# Changing a nanobody's interface with a PoNi domain protein

The surface this nanobody covers is a patch of helices and adjoining loops, with nonpolar side chains alongside acidic and basic ones. It belongs to a PoNi C-terminal domain-containing protein from Pseudoalteromonas. All structures and binding outcomes here are computed predictions, and none is measured in an experiment.

Target sequence: MDGQIDAVGSPNINRYIYTLWWLALLQACDVAPAHIQEVLDVIGERGKDTLLDNVAIALGDNDRPISPTLYYPEIYQNLSLTFTVPNEQKPDLLNQFAQNWYSKLENLADWHDNHNCECEFEYTDYYIGYWCFELALTANVLKIHKESLEDSVYIPIDLIR

Starting nanobody: DVQLVESGGGLVNPGGSLRLSCAASGRTVSDYFMGWFRQAPGKEREFVVAIIANGRTPDAVSLEGRFTISRDNAKNTVYLQINSLRPEDTAVYYCASQRGAAAYYLDDDEWYDYWGQGTLVTVSS

Structure prediction before any mutation:
Amino acid sequence: MDGQIDAVGSPNINRYIYTLWWLALLQACDVAPAHIQEVLDVIGERGKDTLLDNVAIALGDNDRPISPTLYYPEIYQNLSLTFTVPNEQKPDLLNQFAQNWYSKLENLADWHDNHNCECEFEYTDYYIGYWCFELALTANVLKIHKESLEDSVYIPIDLIR
Amino acid sequence: DVQLVESGGGLVNPGGSLRLSCAASGRTVSDYFMGWFRQAPGKEREFVVAIIANGRTPDAVSLEGRFTISRDNAKNTVYLQINSLRPEDTAVYYCASQRGAAAYYLDDDEWYDYWGQGTLVTVSS
């Protein structure tokens, strides 16, 4: 699934998704903030992507600039907007993101397309590709209560406090 | 086992200063988000100030510059410096630590998992 850099300066979509998932799982497992900062230093990309920059600041990278550029707005615009809209609007954006998550990936990432191959890879895609770990991360770092989110198979509600 | 032990409380005159200490064991104070809370008689516990983990984190300042949090990594200790004390600062002061990384929860006591027993500060009137 290792593709070329999409567009000038953009990372591969799969690396982008795995980066967000890495941070989401570190947060969900209560990894020490100092270690999360070490991971952010390895990831780099400071000031390059709106969503990553906002997430990193919420995880304690408080000197980080926020890029006006979002690498994959067709997929992540609603998730990224949750950081800037008034609090009462945040749950609706997360619910909209969850509703459209899997279908929006269909056209951009080999990740989504792998469930159509003749192999048994679709089992792995079902467990990994259908859960929006980055939604749980966003909800937690923005204090969005899980009771305001819809029931959805794509929302890993047990990861939201 | 994470333990936080506050000390340094006592009776002080208005306008005075006091430094509270929070000695930690079972975790390294520079690796985690640390906060100070206080609870005055008959009131809900309230946030005072916090310091995030990012290596040599700069001191944080709160409440018109009167409250400063700092830490001494060699002693694994967090401090609250309270200046220009007023009678309304009379409270039990608590040191607390978050289990994980939630920088937007620094002022929310529900996301602090480890608490000291508190140290009483009384400002005479």
């Amino acid at each position: 699934m290792d593709g070329q850099i999409d567009a000038v300066g953009s990372p591969n979509i799969n690396r982008y998704i795995y980066t967000l998932w890495w941070l989401a799982l570190l947060q969900a497992c209560d990894v020490a903030p100092a270690h999360i900062q070490e991971v952010l230093d390895v990831i780099g990309e400071r000031g390059k992507d709106t969503l990553l920059d906002n997430v990193a600041i919420a995880l304690g990278d408080n000197d980080r600039p926020i890029s006006p550029t979002l690498y994959y707005p067709e997929i992540y615009q609603n998730l990224s907007l949750t950081f800037t809209v008034p609090n009462e609007q945040k749950p609706d954006l997360l619910n909209q993101f969850a509703q459209n998550w899997y279908s929006k990936l269909e056209n951009l990432a080999d990740w989504h397309d792998n469930h159509n191959c003749e192999c048994e890879f679709e089992y792995t895609d079902y467990y990994i590709g259908y859960w929006c770990f980055e939604l749980a991360l966003t909800a937690n770092v923005l204090k969005i209560h899980k009771e305001s989110l819809e029931d959805s198979v794509y929302i890993p509600i047990d990861l939201i406090r | 086992d994470v333990q936080l032990v506050e000390s340094g409380g006592g009776l002080v005159n208005p306008g005075g200063s006091l430094r509270l200490s929070c000695a930690a064991s079972g975790r390294t104070v520079s690796d985690y988000f640390m906060g100070w809370f206080r609870q005055a008689p008959g009131k809900e516990r309230e946030f005072v100030v916090a310091i995030i983990a990012n290596g040599r984190t700069p001191d944080a300042v709160s409440l018109e510059g009167r409250f400063t949090i700092s830490r001494d990594n060699a002693k694994n200790t967090v401090y609250l410096q309270i200046n220009s004390l007023r009678p309304e600062d009379t409270a039990v002061y608590y040191c607390a630590s978050q289990r994980g990384a939630a920088a937007y929860y620094l002022d929310d006591d529900e996301w602090y998992d480890y608490w000291g027993q508190g140290t009483l500060v009384t400002v005479s009137s």

Residues are numbered sequentially along each chain, without an antibody numbering scheme. The nanobody meets the target through three loops, CDR1, CDR2 and CDR3. Each mutant is built from and compared with the current lead, the best design up to that point, and substitutions always refer to the nanobody.

1. Applied to the starting nanobody, D31->N/F33->L is predicted to be highly detrimental to binding. In CDR1, D31 rests against target A34 and shares a backbone hydrogen bond with it, while F33 lies against target P33. The mutant cannot be placed reliably, so its contacts are unknown. Asparagine could keep a backbone bond, which makes the lost aromatic ring the likelier cause, although the pair cannot be separated.

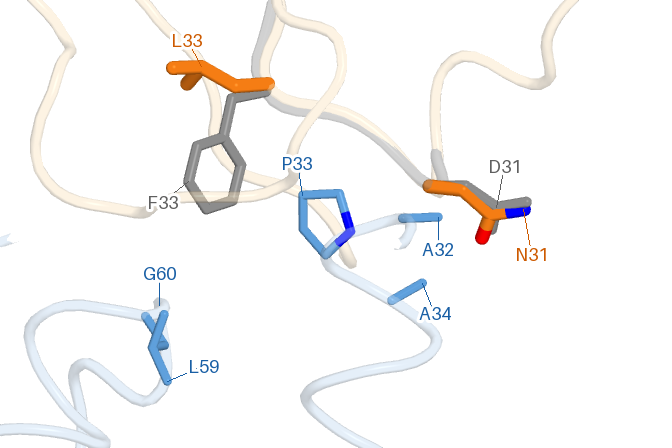
D31->N/F33->L near target P33 and A34, with old side chains gray, new ones orange and target residues blue. In every panel, a dashed line is a polar contact in that particular model; the text goes by what most predictions agree on, which may be fewer bonds.

2. Engineered into the current lead, F33->S/I52->Q greatly loosens modelled binding. F33 covers target P33, and I52 in CDR2 leans on target N62. Both become polar, and no dependable arrangement of the complex emerges. Serine offers a proline ring very little surface, so lost nonpolar packing is a plausible explanation.

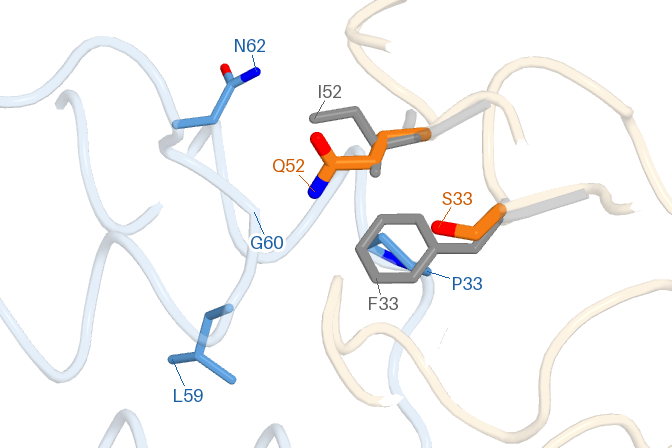
F33->S/I52->Q beside target P33, L59 and N62.

3. For Y32->V/A53->Y, the computation gives much weaker binding. Y32 in CDR1 sits against target A32 and P33, while A53 in CDR2 only grazes target P33 and A34. The mutant's position is uncertain. It may suffer from losing a useful ring at 32, from gaining one without enough room at 53, or from both.

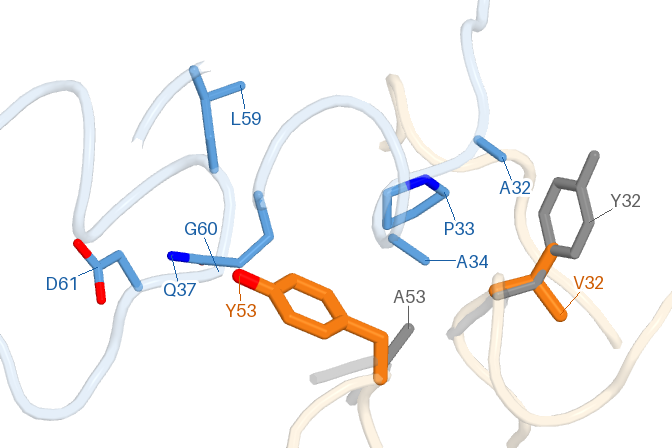
Y32->V/A53->Y around target A32, P33 and A34.

4. For the R99->H/A101->D mutant, predicted binding strength shrinks sharply. In CDR3, R99 forms a salt bridge with target D30, despite lying near the positive target R161, and A101 touches target P33 and L59. The new contacts cannot be assigned. Histidine, shorter and mostly uncharged, would probably lose the bridge, and aspartate would bring a charge to a nonpolar spot.

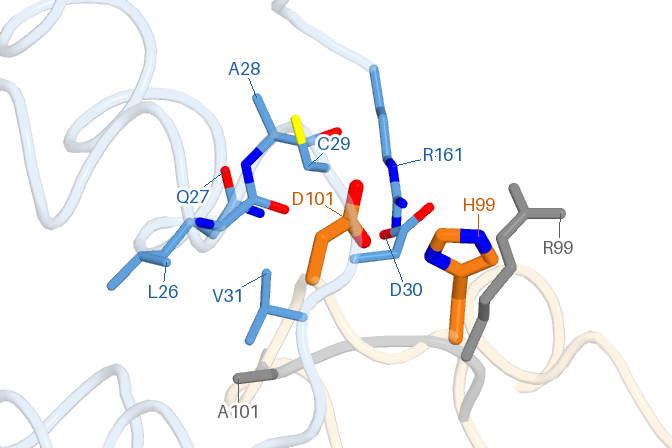
R99->H/A101->D with target D30, V31 and R161.

5. Y104->L/W111->Y is a predicted gain for binding. In CDR3, Y104 contacts target A58 and L142, and leucine keeps only the A58 contact. W111 rests on target R161, whereas tyrosine lies against target K143 and hydrogen bonds to its backbone. That bond may explain the gain, but neither substitution is tested alone. Both are carried forward in the new lead.

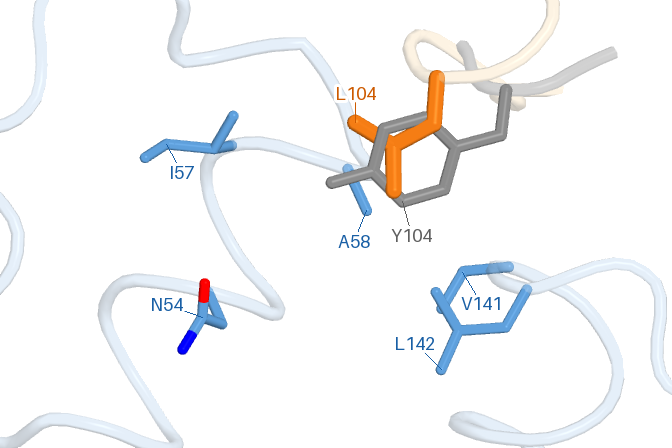
Y104->L beside target A58, V141 and L142.

6. The R99->Y/Y111->R mutant shows far poorer computed binding. It removes the arginine that pairs with target D30 and the tyrosine that bonds to the backbone of target K143, and it has no reliable binding geometry. An arginine at 111 could also be repelled by target K143 and R161. The current lead stays.

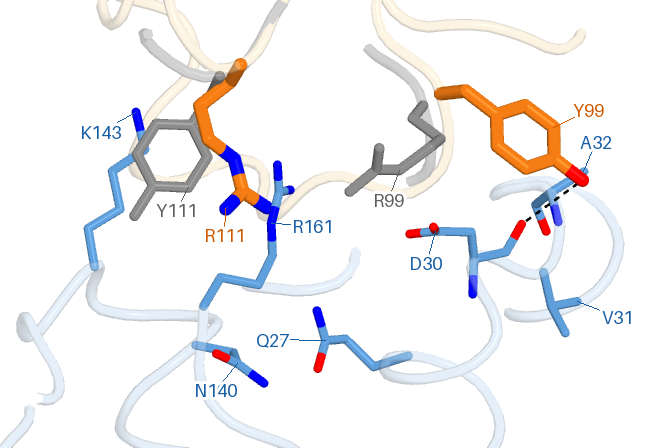
R99->Y/Y111->R among target D30, K143 and R161.

7. On its own, A103->I is predicted to harm binding severely. A103 in CDR3 nestles against target A58, and their backbones share a hydrogen bond. Although the mutant cannot be positioned with confidence, such a bond needs the two chains close together, and a bulky, branched isoleucine may prevent that approach.

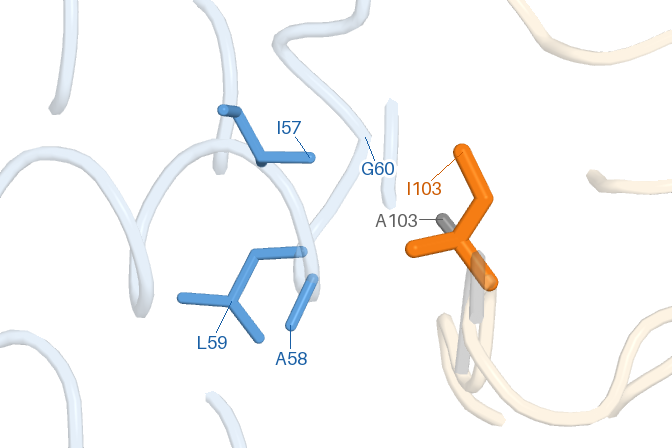
A103->I next to target I57, A58 and L59.

8. Introduced into the current lead, F33->H greatly weakens predicted binding. Phenylalanine lies against target P33, while the histidine mutant finds no convincing fit. This single substitution shows that position 33 matters by itself. Histidine is aromatic but smaller and more polar, which suggests that the proline needs a broad, nonpolar face.

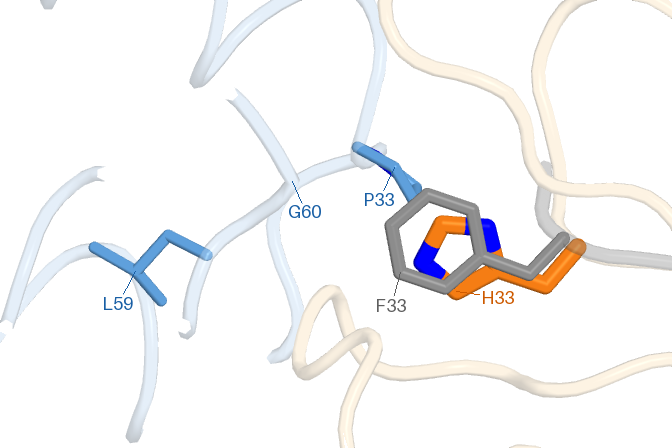
F33->H beside target P33, L59 and G60.

9. With A53->E/G100->A, computed binding is much weaker. In the current lead, A53 fits against target P33 and A34, and G100 in CDR3 just brushes target D30 and P33. The mutant's contacts are unresolved. Glutamate may crowd position 53, as tyrosine may in mutant 3, or the loop may need glycine's flexibility at 100.

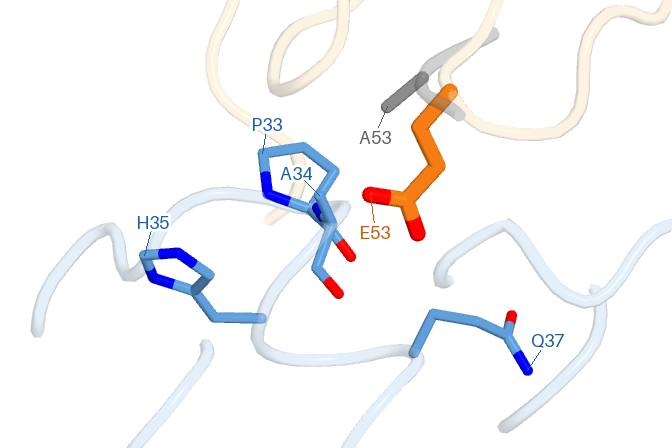
A53->E near target P33, A34 and Q37.

10. For the Y32->L mutant, expected binding strength falls steeply. Tyrosine spans target A32 and P33, and with leucine the complex is no longer well defined. Together with the valine in mutant 3, this suggests that hydrophobicity is not enough here and that the flat ring or its hydroxyl matters.

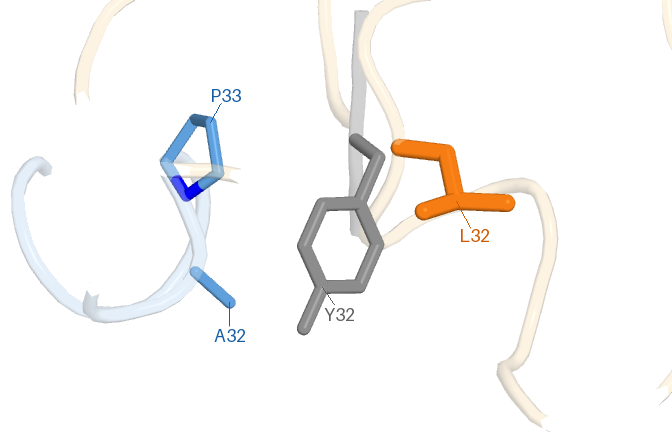
Y32->L beside target A32 and P33.

11. D31->Y/A102->V is a gain for modelled binding. Y31 keeps both the packing and the backbone hydrogen bond that aspartate makes with target A34. In CDR3, A102 hardly reaches target A58, whereas valine settles against target V141. Elsewhere, A101 loses its packing with target L59, A103 its packing with target A58, and E110 its salt bridge with target K143. The new hydrophobic contact may outweigh these losses, though Y31 could also contribute. This mutant becomes the current lead.

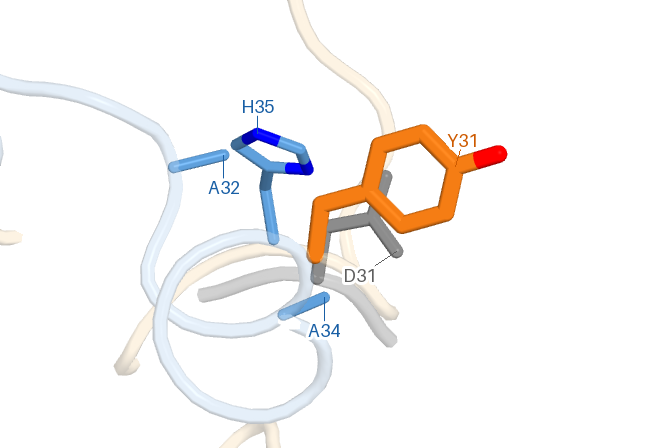
D31->Y near target A32, A34 and H35.

12. Applied to this new lead, A103->I is again predicted to be highly detrimental. A103 now makes only its backbone hydrogen bond with target A58, yet isoleucine still leaves the nanobody without a reliable placement. A residue that binds through its backbone can apparently still need a small side chain.

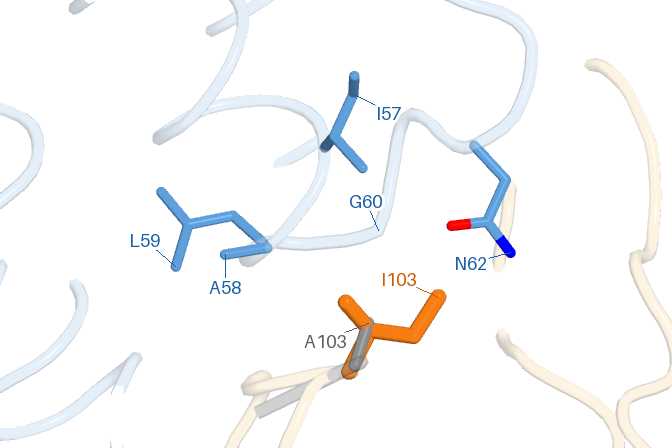
A103->I with target A58, G60 and N62.

13. Built into the current lead, F33->H/R56->N loosens computed binding drastically. F33 covers target P33, and R56 in CDR2 forms salt bridges with target D41 and D61 while sitting near the like-charged target R46. No trustworthy contacts emerge for the mutant. Given mutant 8, the histidine could account for the whole loss, so this says little about position 56.

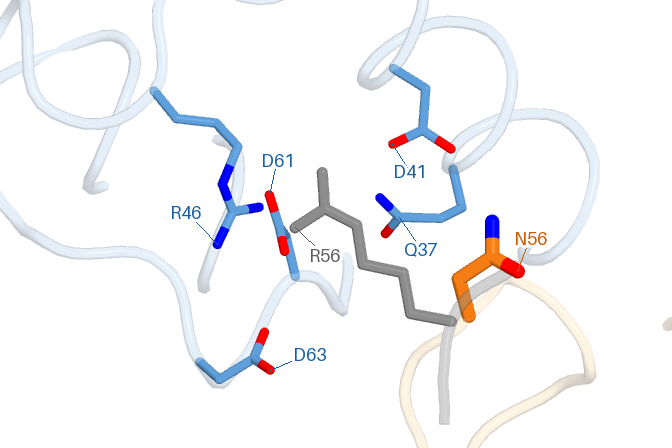
R56->N among target D41, R46 and D61.

14. For A103->I/D107->E, the prediction is much weaker binding. A103 bonds to the backbone of target A58, while D107 in CDR3 has no consistent target partner. The mutant's placement is uncertain. Because isoleucine alone has a similar effect, it is the probable cause, and the conservative change at 107 does not rescue it.

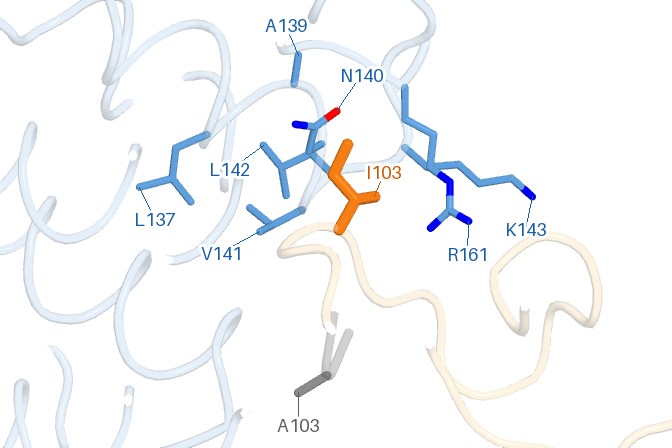
The A103->I substitution, with target N140, V141, L142 and K143 drawn.

15. For R56->N alone, predicted binding strength persists at about the same level. Asparagine gives up the salt bridges with target D41 and D61 and hydrogen bonds to target N62 and D63 instead, while the nanobody's N54 loses contact with target Q37. The new bonds, with relief from repulsion by target R46, may balance the losses. This also points to F33->H as the problem in mutant 13. The current lead keeps R56.

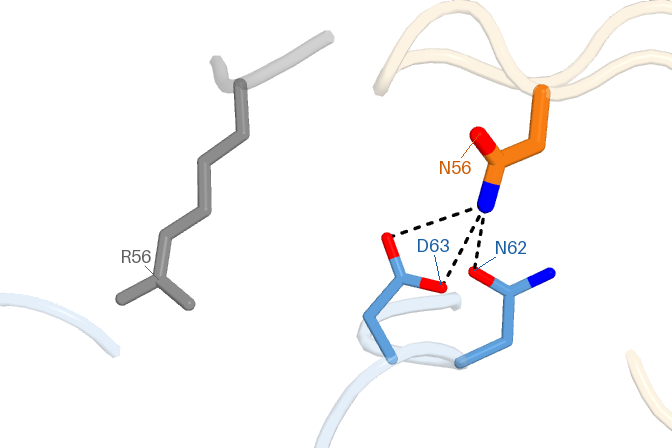
R56->N beside target N62 and D63.

16. E110->W is a computed gain for binding. Glutamate at this CDR3 position only skims target K143 and H145. Tryptophan lies against both and against target R161, with which it also gains a hydrogen bond involving the backbone. Its broad ring probably suits the histidine ring and the long stems of lysine and arginine, and the glutamate no longer has a salt bridge to lose. W110 joins the current lead.

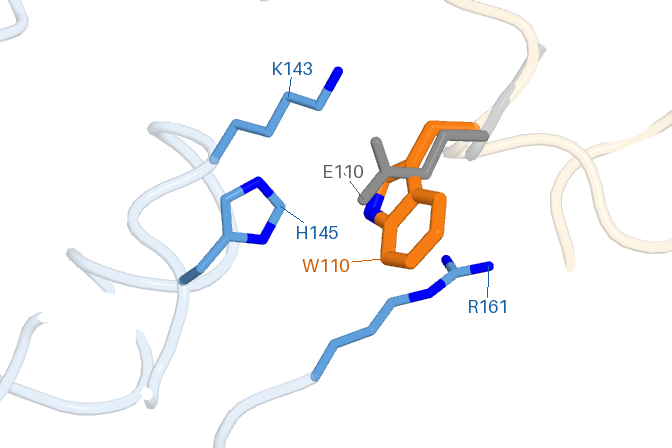
E110->W among target K143, H145 and R161.

17. The F33->A/P58->S mutant shows far poorer predicted binding. Alanine removes the ring that covers target P33, and the complex becomes ill defined. The nanobody's P58 in CDR2 makes no lasting target contact, though it could shape its loop. The missing ring is the likelier cause, given the other results at 33.

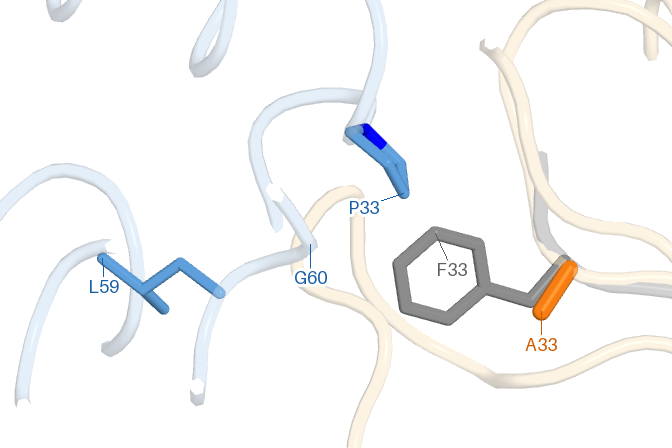
F33->A near target P33, L59 and G60.

18. Applied to the current lead, F33->H/R99->N is predicted to damage binding badly. F33 packs against target P33 and R99 pairs with target D30, while the mutant gives no credible bound structure. Histidine at 33 is already costly alone, and neutral asparagine cannot form a salt bridge, although its share of the loss is unknown.

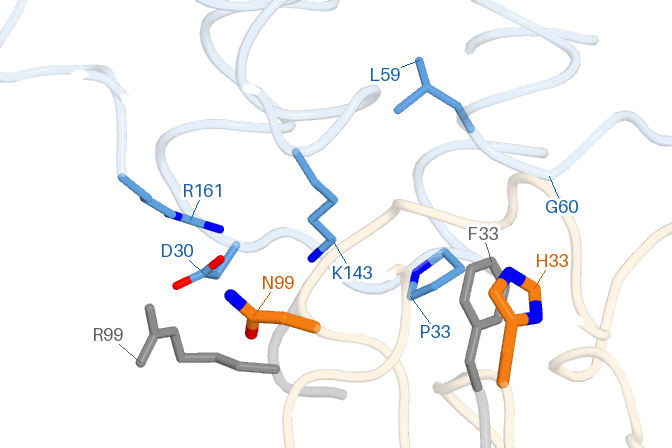
F33->H/R99->N with target D30, P33 and R161.

The best design overall is mutant 16, which carries D31->Y/A102->V/Y104->L/E110->W/W111->Y. Its interface is modelled with confidence, and it is predicted to bind far better than the starting nanobody.

Final nanobody: DVQLVESGGGLVNPGGSLRLSCAASGRTVSYYFMGWFRQAPGKEREFVVAIIANGRTPDAVSLEGRFTISRDNAKNTVYLQINSLRPEDTAVYYCASQRGAVALYLDDDWYYDYWGQGTLVTVSS

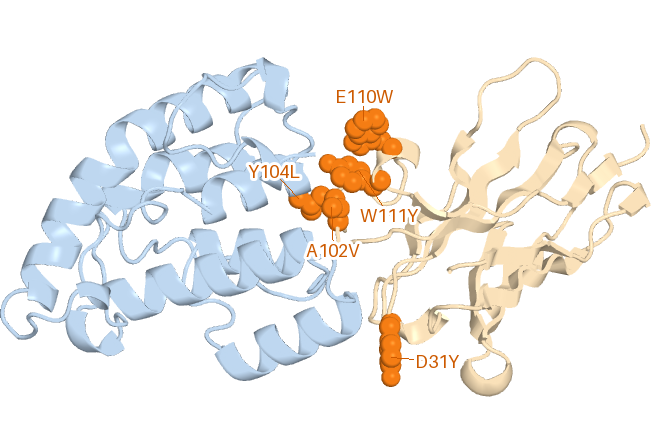
The whole final complex, with the target pale blue, the nanobody pale orange and side chains that differ from the start as orange spheres.

Around target A32, P33 and A34, the predictions favor a binder with aromatic Y32 and F33, and probably a small residue at 53. Position 31 bonds to target A34 through its backbone with either aspartate or tyrosine. The predictions also favor a small A103 at the backbone of target A58 and a positive R99 facing target D30, although R99 is only ever changed alongside another residue. Position 56 accepts either arginine or asparagine.

From target N140 to H145 and at target R161, the predictions favor added packing and backbone hydrogen bonds from CDR3. Tryptophan at 110 has the clearest support, while V102, L104 and Y111 each arrive as part of a pair. Y105 packs into the same region, and D108 and D113 form salt bridges with target K143 and R161, respectively. The changes to avoid are aliphatic replacements at 32, smaller or more polar residues at 33 and branched bulk at 103. With less certainty, the predictions also disfavor large residues at 53, a negative charge at 101 and a positive charge at 111.